User: The target is a bacterial GIY-YIG domain-containing protein: MQNSWFYILKCSDDSFYCGCTSNLENRINEHKLGKFKGYTSARLPVKLVYSQEFSDIIDAISAERQIKKWSRKKKEALINGDFDLLHELAKCKNETASDNK

The starting binder is a nanobody: QVQLQESGGGLVQPGSSLRLSCAASGFTFKYSNMAWVRQAPGKGPEWVSSINFEGSKIWYATSVKGRFSISRDNPSKTLYLQMNSLRPEDSAVYYCARFDVLRLENPFGYRGQGTQVTVSS

A model of the two together, with the target as the first chain:
């Protein structure tokens, strides 16, 4: 079976990194050790601030693709568990323009 | 497979306290943000409280703030809701739930069978 995770890391420069993986603990440890040259290795230390487990990797990939495009405010609402704010940010915007970016 | 089992409900008088528990299995509890939602007869689900996976960030609905307290114990995979100063309008089936970011319009589909809380004189 393929359990999968979407996750968000907070980097040393306060930026967020979104990813998905089939093994959350291993992937987070690899980021913390700087094993991947790139965004997170240049911004250590990193901290896990959000995750969601899915039974299908397609859903984890979908979550990563959608949420990485979210505004910082919307990502923060998700990370902080502010579901009232998140619901308002998702619902009451005129989202016919949201497909622009 | 995700399994959540709520317990601790009952019939109590106004002003009483109850402590709800939720036993979790089938997912990695220590990496999951969790919530309590409640549903009264004939009404839609109402979010009550949420707690992040570390237990460091906690939110409450305004209707319960100051009266209810959410907590979690990650080693035992258990979520709790301490309910104080209960009122008749708190009567509902209480569910523990795991948030679903892909369904923001109804994000608490990962939930147990619930535990009934009835506050009545």
């Amino acid at each position: 079976m393929q359990n999968s995770w979407f996750y968000i890391l907070k980097c040393s420069d306060d930026s967020f990194y979104c990813g998905c993986t089939s093994n959350l603990e291993n992937r987070i440890n690899e980021h913390k050790l700087g094993k991947f040259k790139g965004y997170t290795s240049a911004r250590l230390p990193v901290k896990l601030v959000y995750s969601q487990e899915f039974s299908d990797i397609i859903d984890a990939i979908s979550a990563e693709r959608q949420i990485k495009k979210w505004s910082r405010k919307k990502k923060e609402a998700l990370i902080n568990g502010d579901f009232d704010l998140l619901h308002e940010l998702a619902k009451c915007k005129n989202e016919t323009a949201s497909d622009n970016k | 497979q995700v399994q959540l089992q709520e317990s601790g409900g009952g019939l109590v008088q106004p002003g009483s306290s109850l402590r709800l528990s939720c036993a979790a299995s089938g997912f990695t509890f220590k990496y999951s943000n969790m919530a309590w939602v409640r549903q009264a007869p004939g009404k839609g689900p109402e979010w009550v409280s949420s707690i992040n996976f570390e237990g460091s960030k906690i939110w409450y609905a305004t209707s319960v703030k100051g009266r209810f307290s959410i907590s979690r114990d990650n080693p035992s995979k258990t979520l709790y809701l301490q309910m104080n100063s209960l009122r008749p309008e708190d009567s509902a089936v209480y569910y523990c739930a795991r948030f679903d970011v892909l369904r923001l319009e109804n994000p608490f589909g990962y939930r147990g069978q619930g535990t009934q809380v009835t506050v009545s004189s």

Where do they meet?

Reply: All structures and binding outcomes here are computed predictions, not measurements. With each chain numbered sequentially, not by an antibody scheme, the nanobody covers the target's strand from K47 to F54, neighboring helices, and the region from L78 to L86.

User: What does N33M/W59N do? In the binder, N33 of CDR1 touches target Y50, and W59 of CDR2 lies against target N80 and G81.

Reply: Predicted binding is improved, and this variant becomes the baseline. M33 keeps Y50 and reaches target G81 and F83, while N59 hydrogen-bonds to the N80 backbone and touches target G81 and D82. Methionine plausibly suits the aromatic patch, though either edit could be responsible.

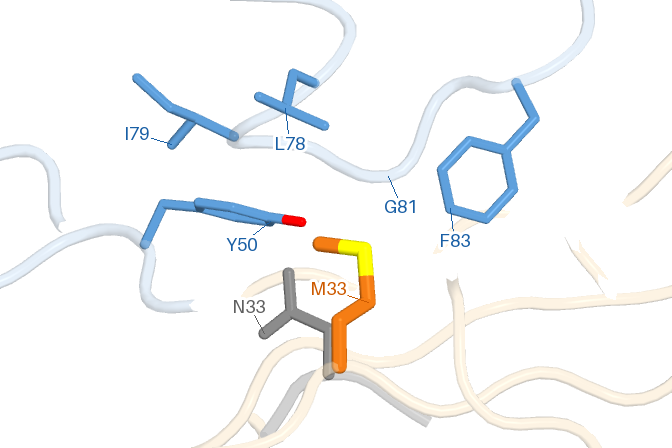
N33M near target Y50, G81 and F83, with the old side chain gray, the new orange and target residues blue. Throughout, dashed lines are the polar contacts of just the one model drawn; the description keeps to bonds found in a majority of the models.

User: And F53H/K57Y in CDR2? F53 rests on target L48 and V49, and K57 on target N80.

Reply: The pair is predicted to be beneficial and joins the baseline. H53 keeps the same partners, while Y57 spans target V49, I79 and N80. The ring's broader nonpolar contact may explain the gain, but the edits are not separated.

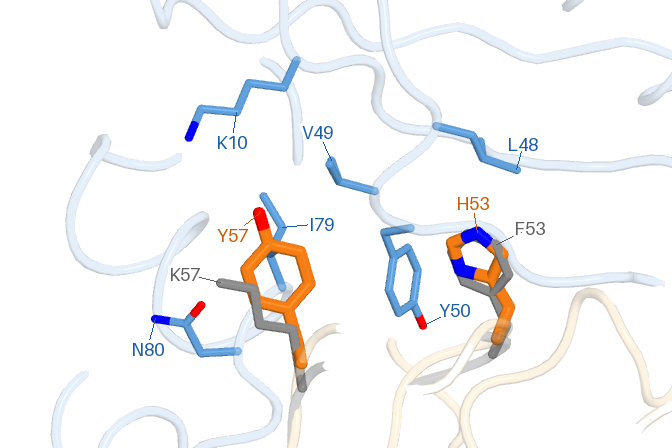
F53H/K57Y beside target L48, V49, I79 and N80.

User: What about K30S/V101Y? Binder K30 forms a salt bridge with target E25. V101, in CDR3, touches target Q52, I67, W70 and L78, with a backbone hydrogen bond to Q52.

Reply: Predicted binding is essentially unchanged, so the baseline stays. The salt bridge and that hydrogen bond disappear, and Y101 lies against target W70, L78, F83 and L86. New aromatic packing may offset the losses.

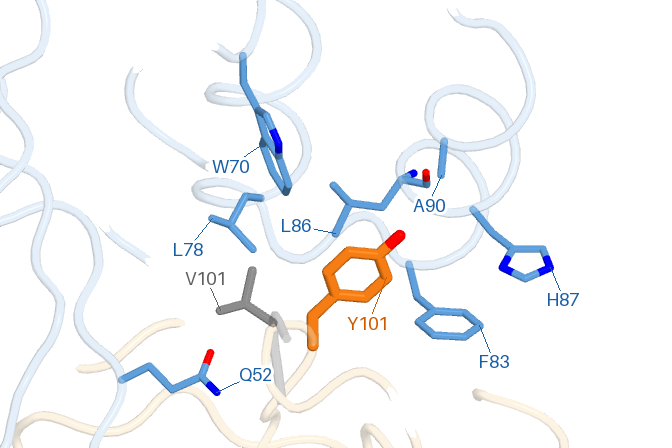
V101Y among target W70, L78, F83 and L86.

User: Binder S32, in CDR1, only grazes target S51. How does S32A fare?

Reply: It is predicted to be roughly neutral and is not kept. A32 has no persistent target contact, suggesting that the hydroxyl contributes little.

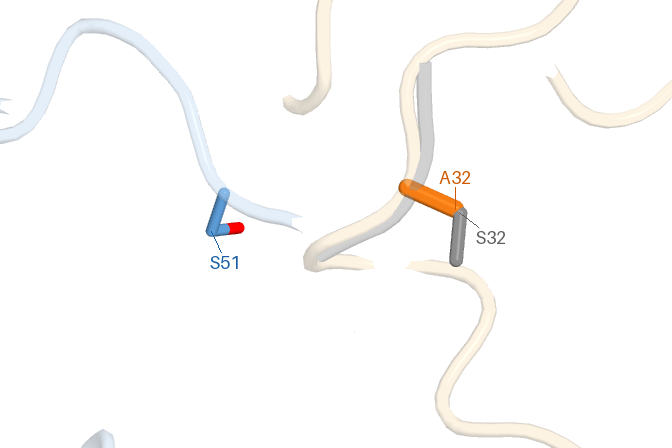
S32A next to target S51.

User: Y57K/N59W restores two starting residues. Y57 currently covers target V49, I79 and N80, and N59 touches target G81 and D82. What happens?

Reply: This variant is a far poorer predicted binder than the baseline. K57 merely brushes N80, while W59 retains G81 and D82. Losing the tyrosine's packing is a likely cause, although tryptophan's bulk may also matter.

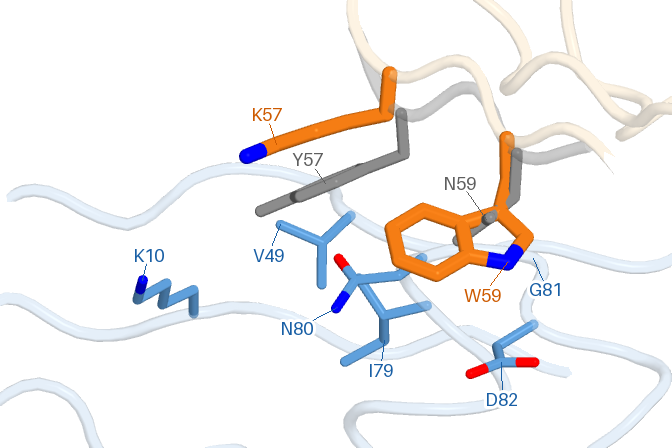
Y57K/N59W with target V49, I79, N80, G81 and D82.

User: What of K30E/S50D? K30 pairs with target E25, and S50 in CDR2 touches target G81 and F83, hydrogen-bonding to the G81 backbone.

Reply: Predicted binding is sharply reduced. E30 loses the salt bridge, and D50 keeps its neighbors without the hydrogen bond. One carboxylate may be repelled by E25 and the other costly to bury beside F83, but their shares are unknown.

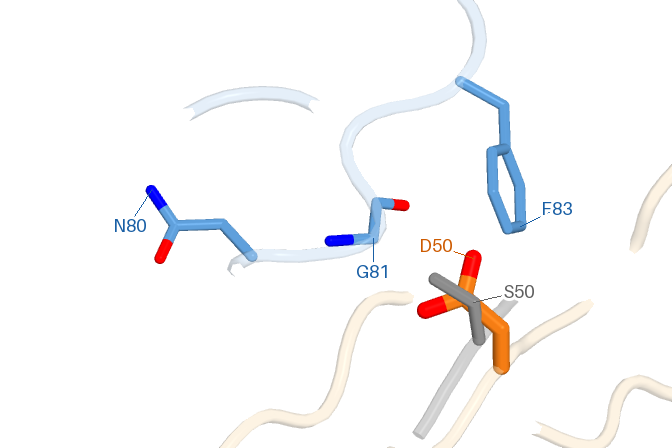
S50D near target N80, G81 and F83.

User: And Y31A? In CDR1, Y31 sits against target W5, L24, E25 and L48, hydrogen-bonding to E25 and, through its backbone, to target S51.

Reply: It scores below the baseline. A31 retains only the W5 contact and the backbone bond, so the ring's reach and its hydroxyl appear useful here.

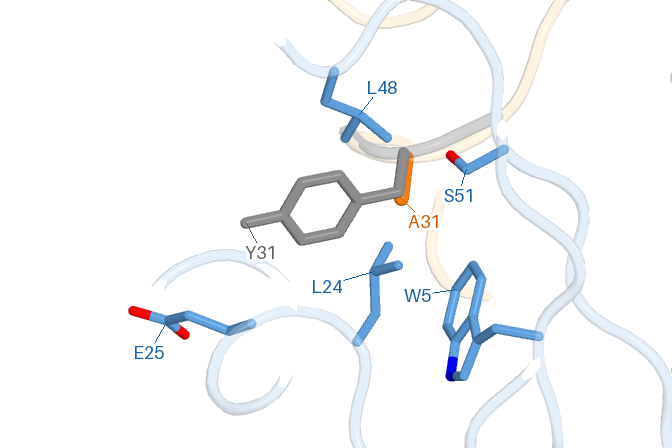
Y31A with target W5, L24, E25, L48 and S51.

User: How about Y31L/V101K? It replaces that same tyrosine, plus the valine touching target Q52, I67, W70 and L78.

Reply: The predicted effect is strongly negative. L31 keeps target W5, L24 and S51 but loses E25 and L48. K101 only skims target Y50 and Q52, without the backbone bond. A charge probably suits this largely nonpolar spot badly, compounding the loss of tyrosine.

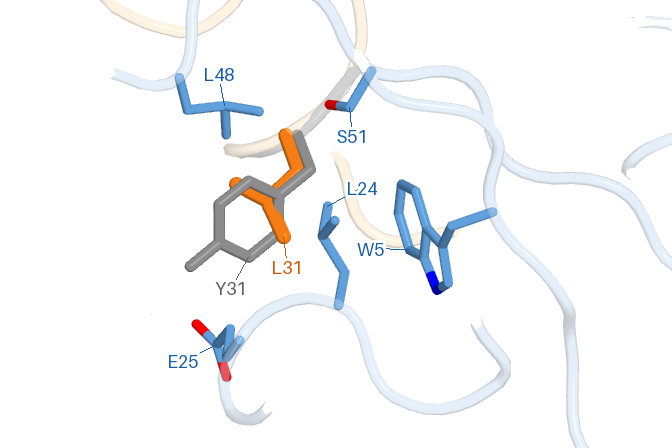
Y31L beside target W5, L24, E25 and L48.

User: What does T28N/N59L do? T28 in CDR1 touches target W5 and hydrogen-bonds to target E53 through both backbone and side chain. N59 adjoins target G81 and D82.

Reply: Predicted binding is reduced. N28 loses the side-chain bond, L59 touches only D82, and binder Y57 slips off target V49. Either the lost bond or a greasy residue beside a polar loop could account for it.

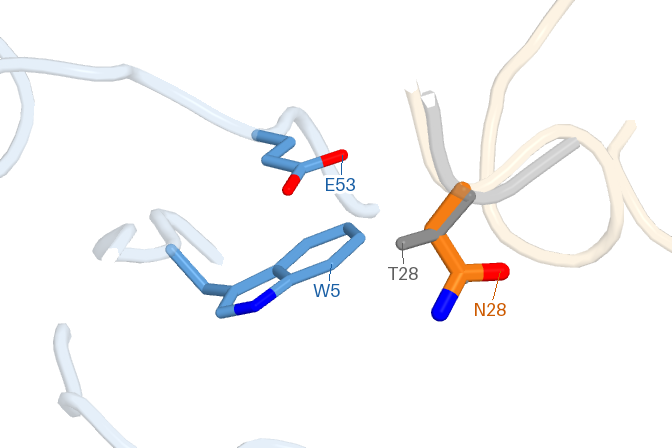
T28N near target W5 and E53.

User: In CDR3, F99 contacts target Y50, L78 and F83. What about F99V?

Reply: This variant scores above the baseline and replaces it. V99 touches only F83, while binder V101 gains contact with Y50. The smaller side chain may let the loop settle better, though the contacts alone do not establish why.

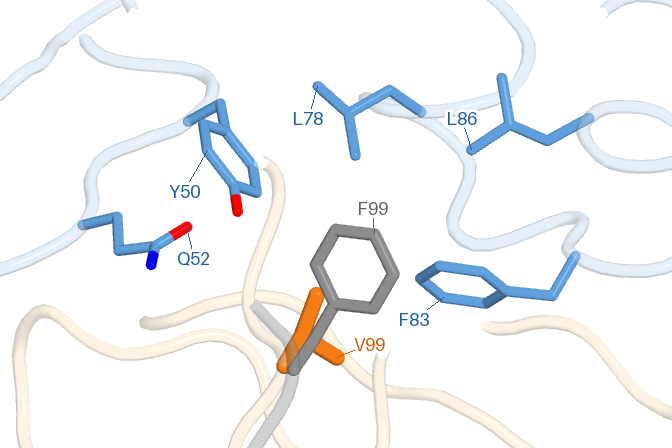
F99V among target Y50, L78 and F83.

User: And M33I/V101H? M33 meets target Y50, G81 and F83, while V101 meets target Y50, Q52, I67 and L78.

Reply: Together they are predicted to be highly deleterious. The nanobody shifts on the target, I33 retains only Y50, and H101 moves to target L78, G81, F83 and L86, giving up the backbone bond to Q52. Isoleucine's shorter reach and histidine's polar ring may both disturb the fit.

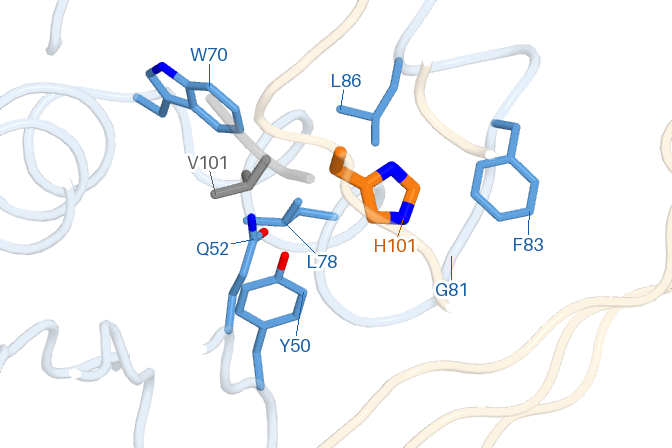
V101H with target Q52, L78, G81, F83 and L86.

User: What happens with S56Y/Y57V in CDR2? S56 hardly reaches target K47, and Y57 spans target V49, I79 and N80.

Reply: The variant scores about level with the baseline, which stands. Y56 leans on K47, while V57 keeps only N80. Packing gained at one position may compensate for packing lost at the next.

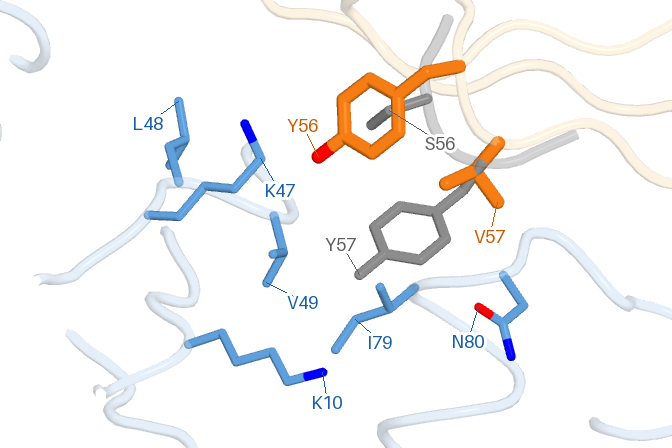
S56Y/Y57V near target K47, V49, I79 and N80.

User: And N59S/D100T? In this baseline, N59 hydrogen-bonds to the backbone of target N80 and touches D82. D100 in CDR3 hydrogen-bonds to target Q52.

Reply: The predicted effect is about neutral, and neither edit is kept. S59 reproduces the asparagine's contacts, suggesting that another small polar residue can serve. T100 only brushes target Q52 and F54, so the aspartate's bond seems dispensable here.

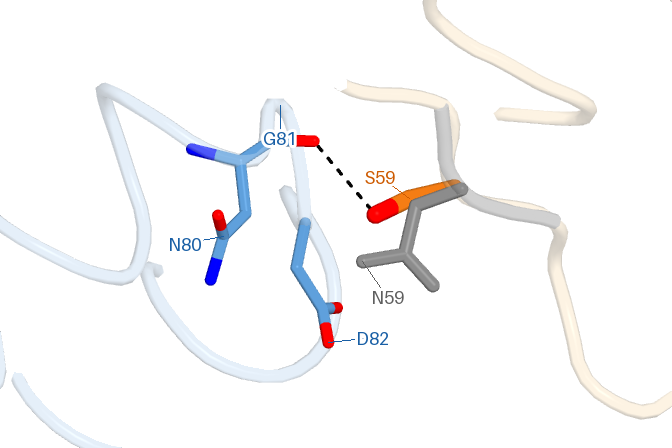
N59S beside target N80, G81 and D82.

User: Binder H53 lies on target L48 and V49. How does H53I compare?

Reply: Predicted binding is virtually unchanged, so H53 stays. I53 touches only L48, and binder E54 loses its salt bridge to target K47. Binder N52, however, gains hydrogen bonds to the backbones of target V49 and I79, perhaps balancing the losses.

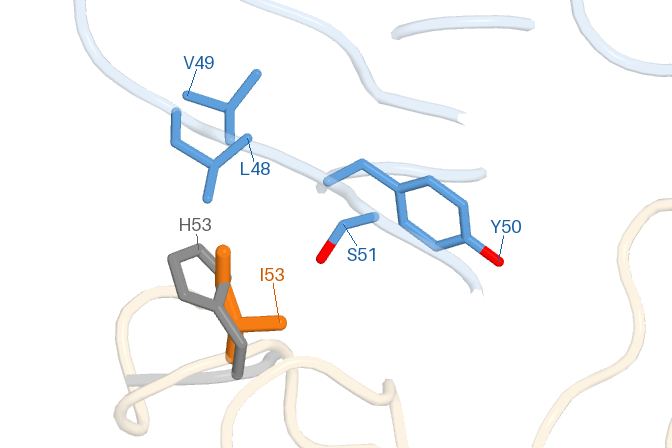
H53I next to target L48 and V49.

User: What about L102V? In CDR3, L102 touches target F54, D59 and A63.

Reply: It scores close to the baseline and is not adopted. V102 loses D59 but keeps F54 and A63, which are probably the more useful partners for a nonpolar side chain.

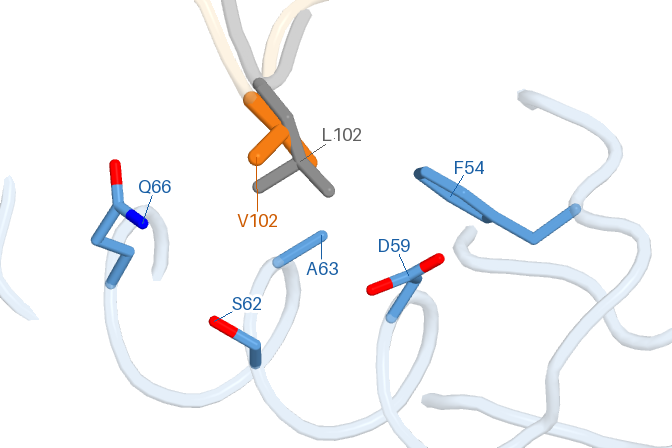
L102V near target F54, D59 and A63.

User: And Y31S/V99R? Y31 contacts target W5, L24, E25, L48 and S51, and V99 touches target F83.

Reply: This is a poorer predicted binder. S31 keeps only W5 and the backbone bond to S51. R99 still touches F83, but binder P107 and F108 lose it. As with Y31A, the missing ring probably hurts, so arginine's own effect is uncertain.

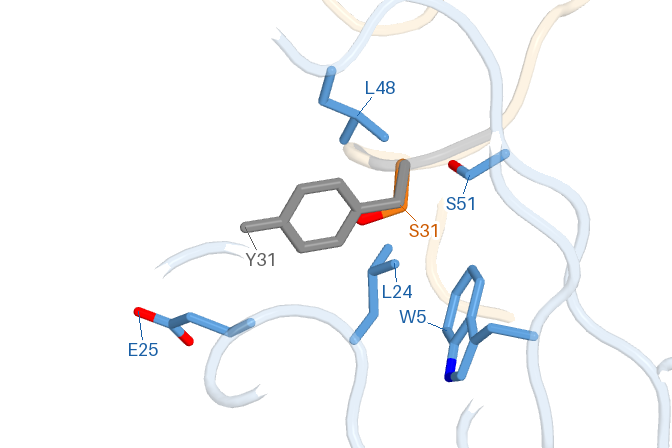
Y31S with target W5, L24, E25, L48 and S51.

User: Which design is best overall?

Reply: The baseline carrying N33M/F53H/K57Y/W59N/F99V, a far better predicted binder than the start, with a confidently modelled interface: QVQLQESGGGLVQPGSSLRLSCAASGFTFKYSMMAWVRQAPGKGPEWVSSINHEGSYINYATSVKGRFSISRDNPSKTLYLQMNSLRPEDSAVYYCARVDVLRLENPFGYRGQGTQVTVSS

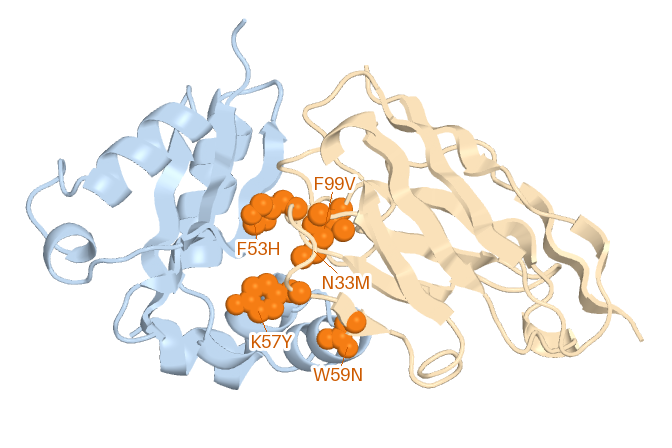
The final complex, with the target pale blue, the binder pale orange and side chains that differ from the start as orange spheres.

User: What does this target want from a binder?

Reply: The predictions favor nonpolar cover over target Y50, L78 and F83, supplied by a long, flexible M33 and compact valines at binder positions 99 and 101, with binder W47, P107 and F108 also surrounding F83. They favor tyrosine at 31, reaching target L24, E25 and L48. In CDR2, they lean toward an aromatic at 57, or perhaps 56, and small hydrogen-bond donors at 50 and 59 facing the target backbone at G81 and N80. Binder positions 32, 53 and 102 tolerate the replacements tried.

The predictions disfavor shrinking Y31 and prefer valine to phenylalanine at 99. Less certainly, because the evidence comes from paired edits, they argue against acidic residues at 30 and 50, lysine at 57, bulky nonpolar residues at 59, and lysine or histidine at 101.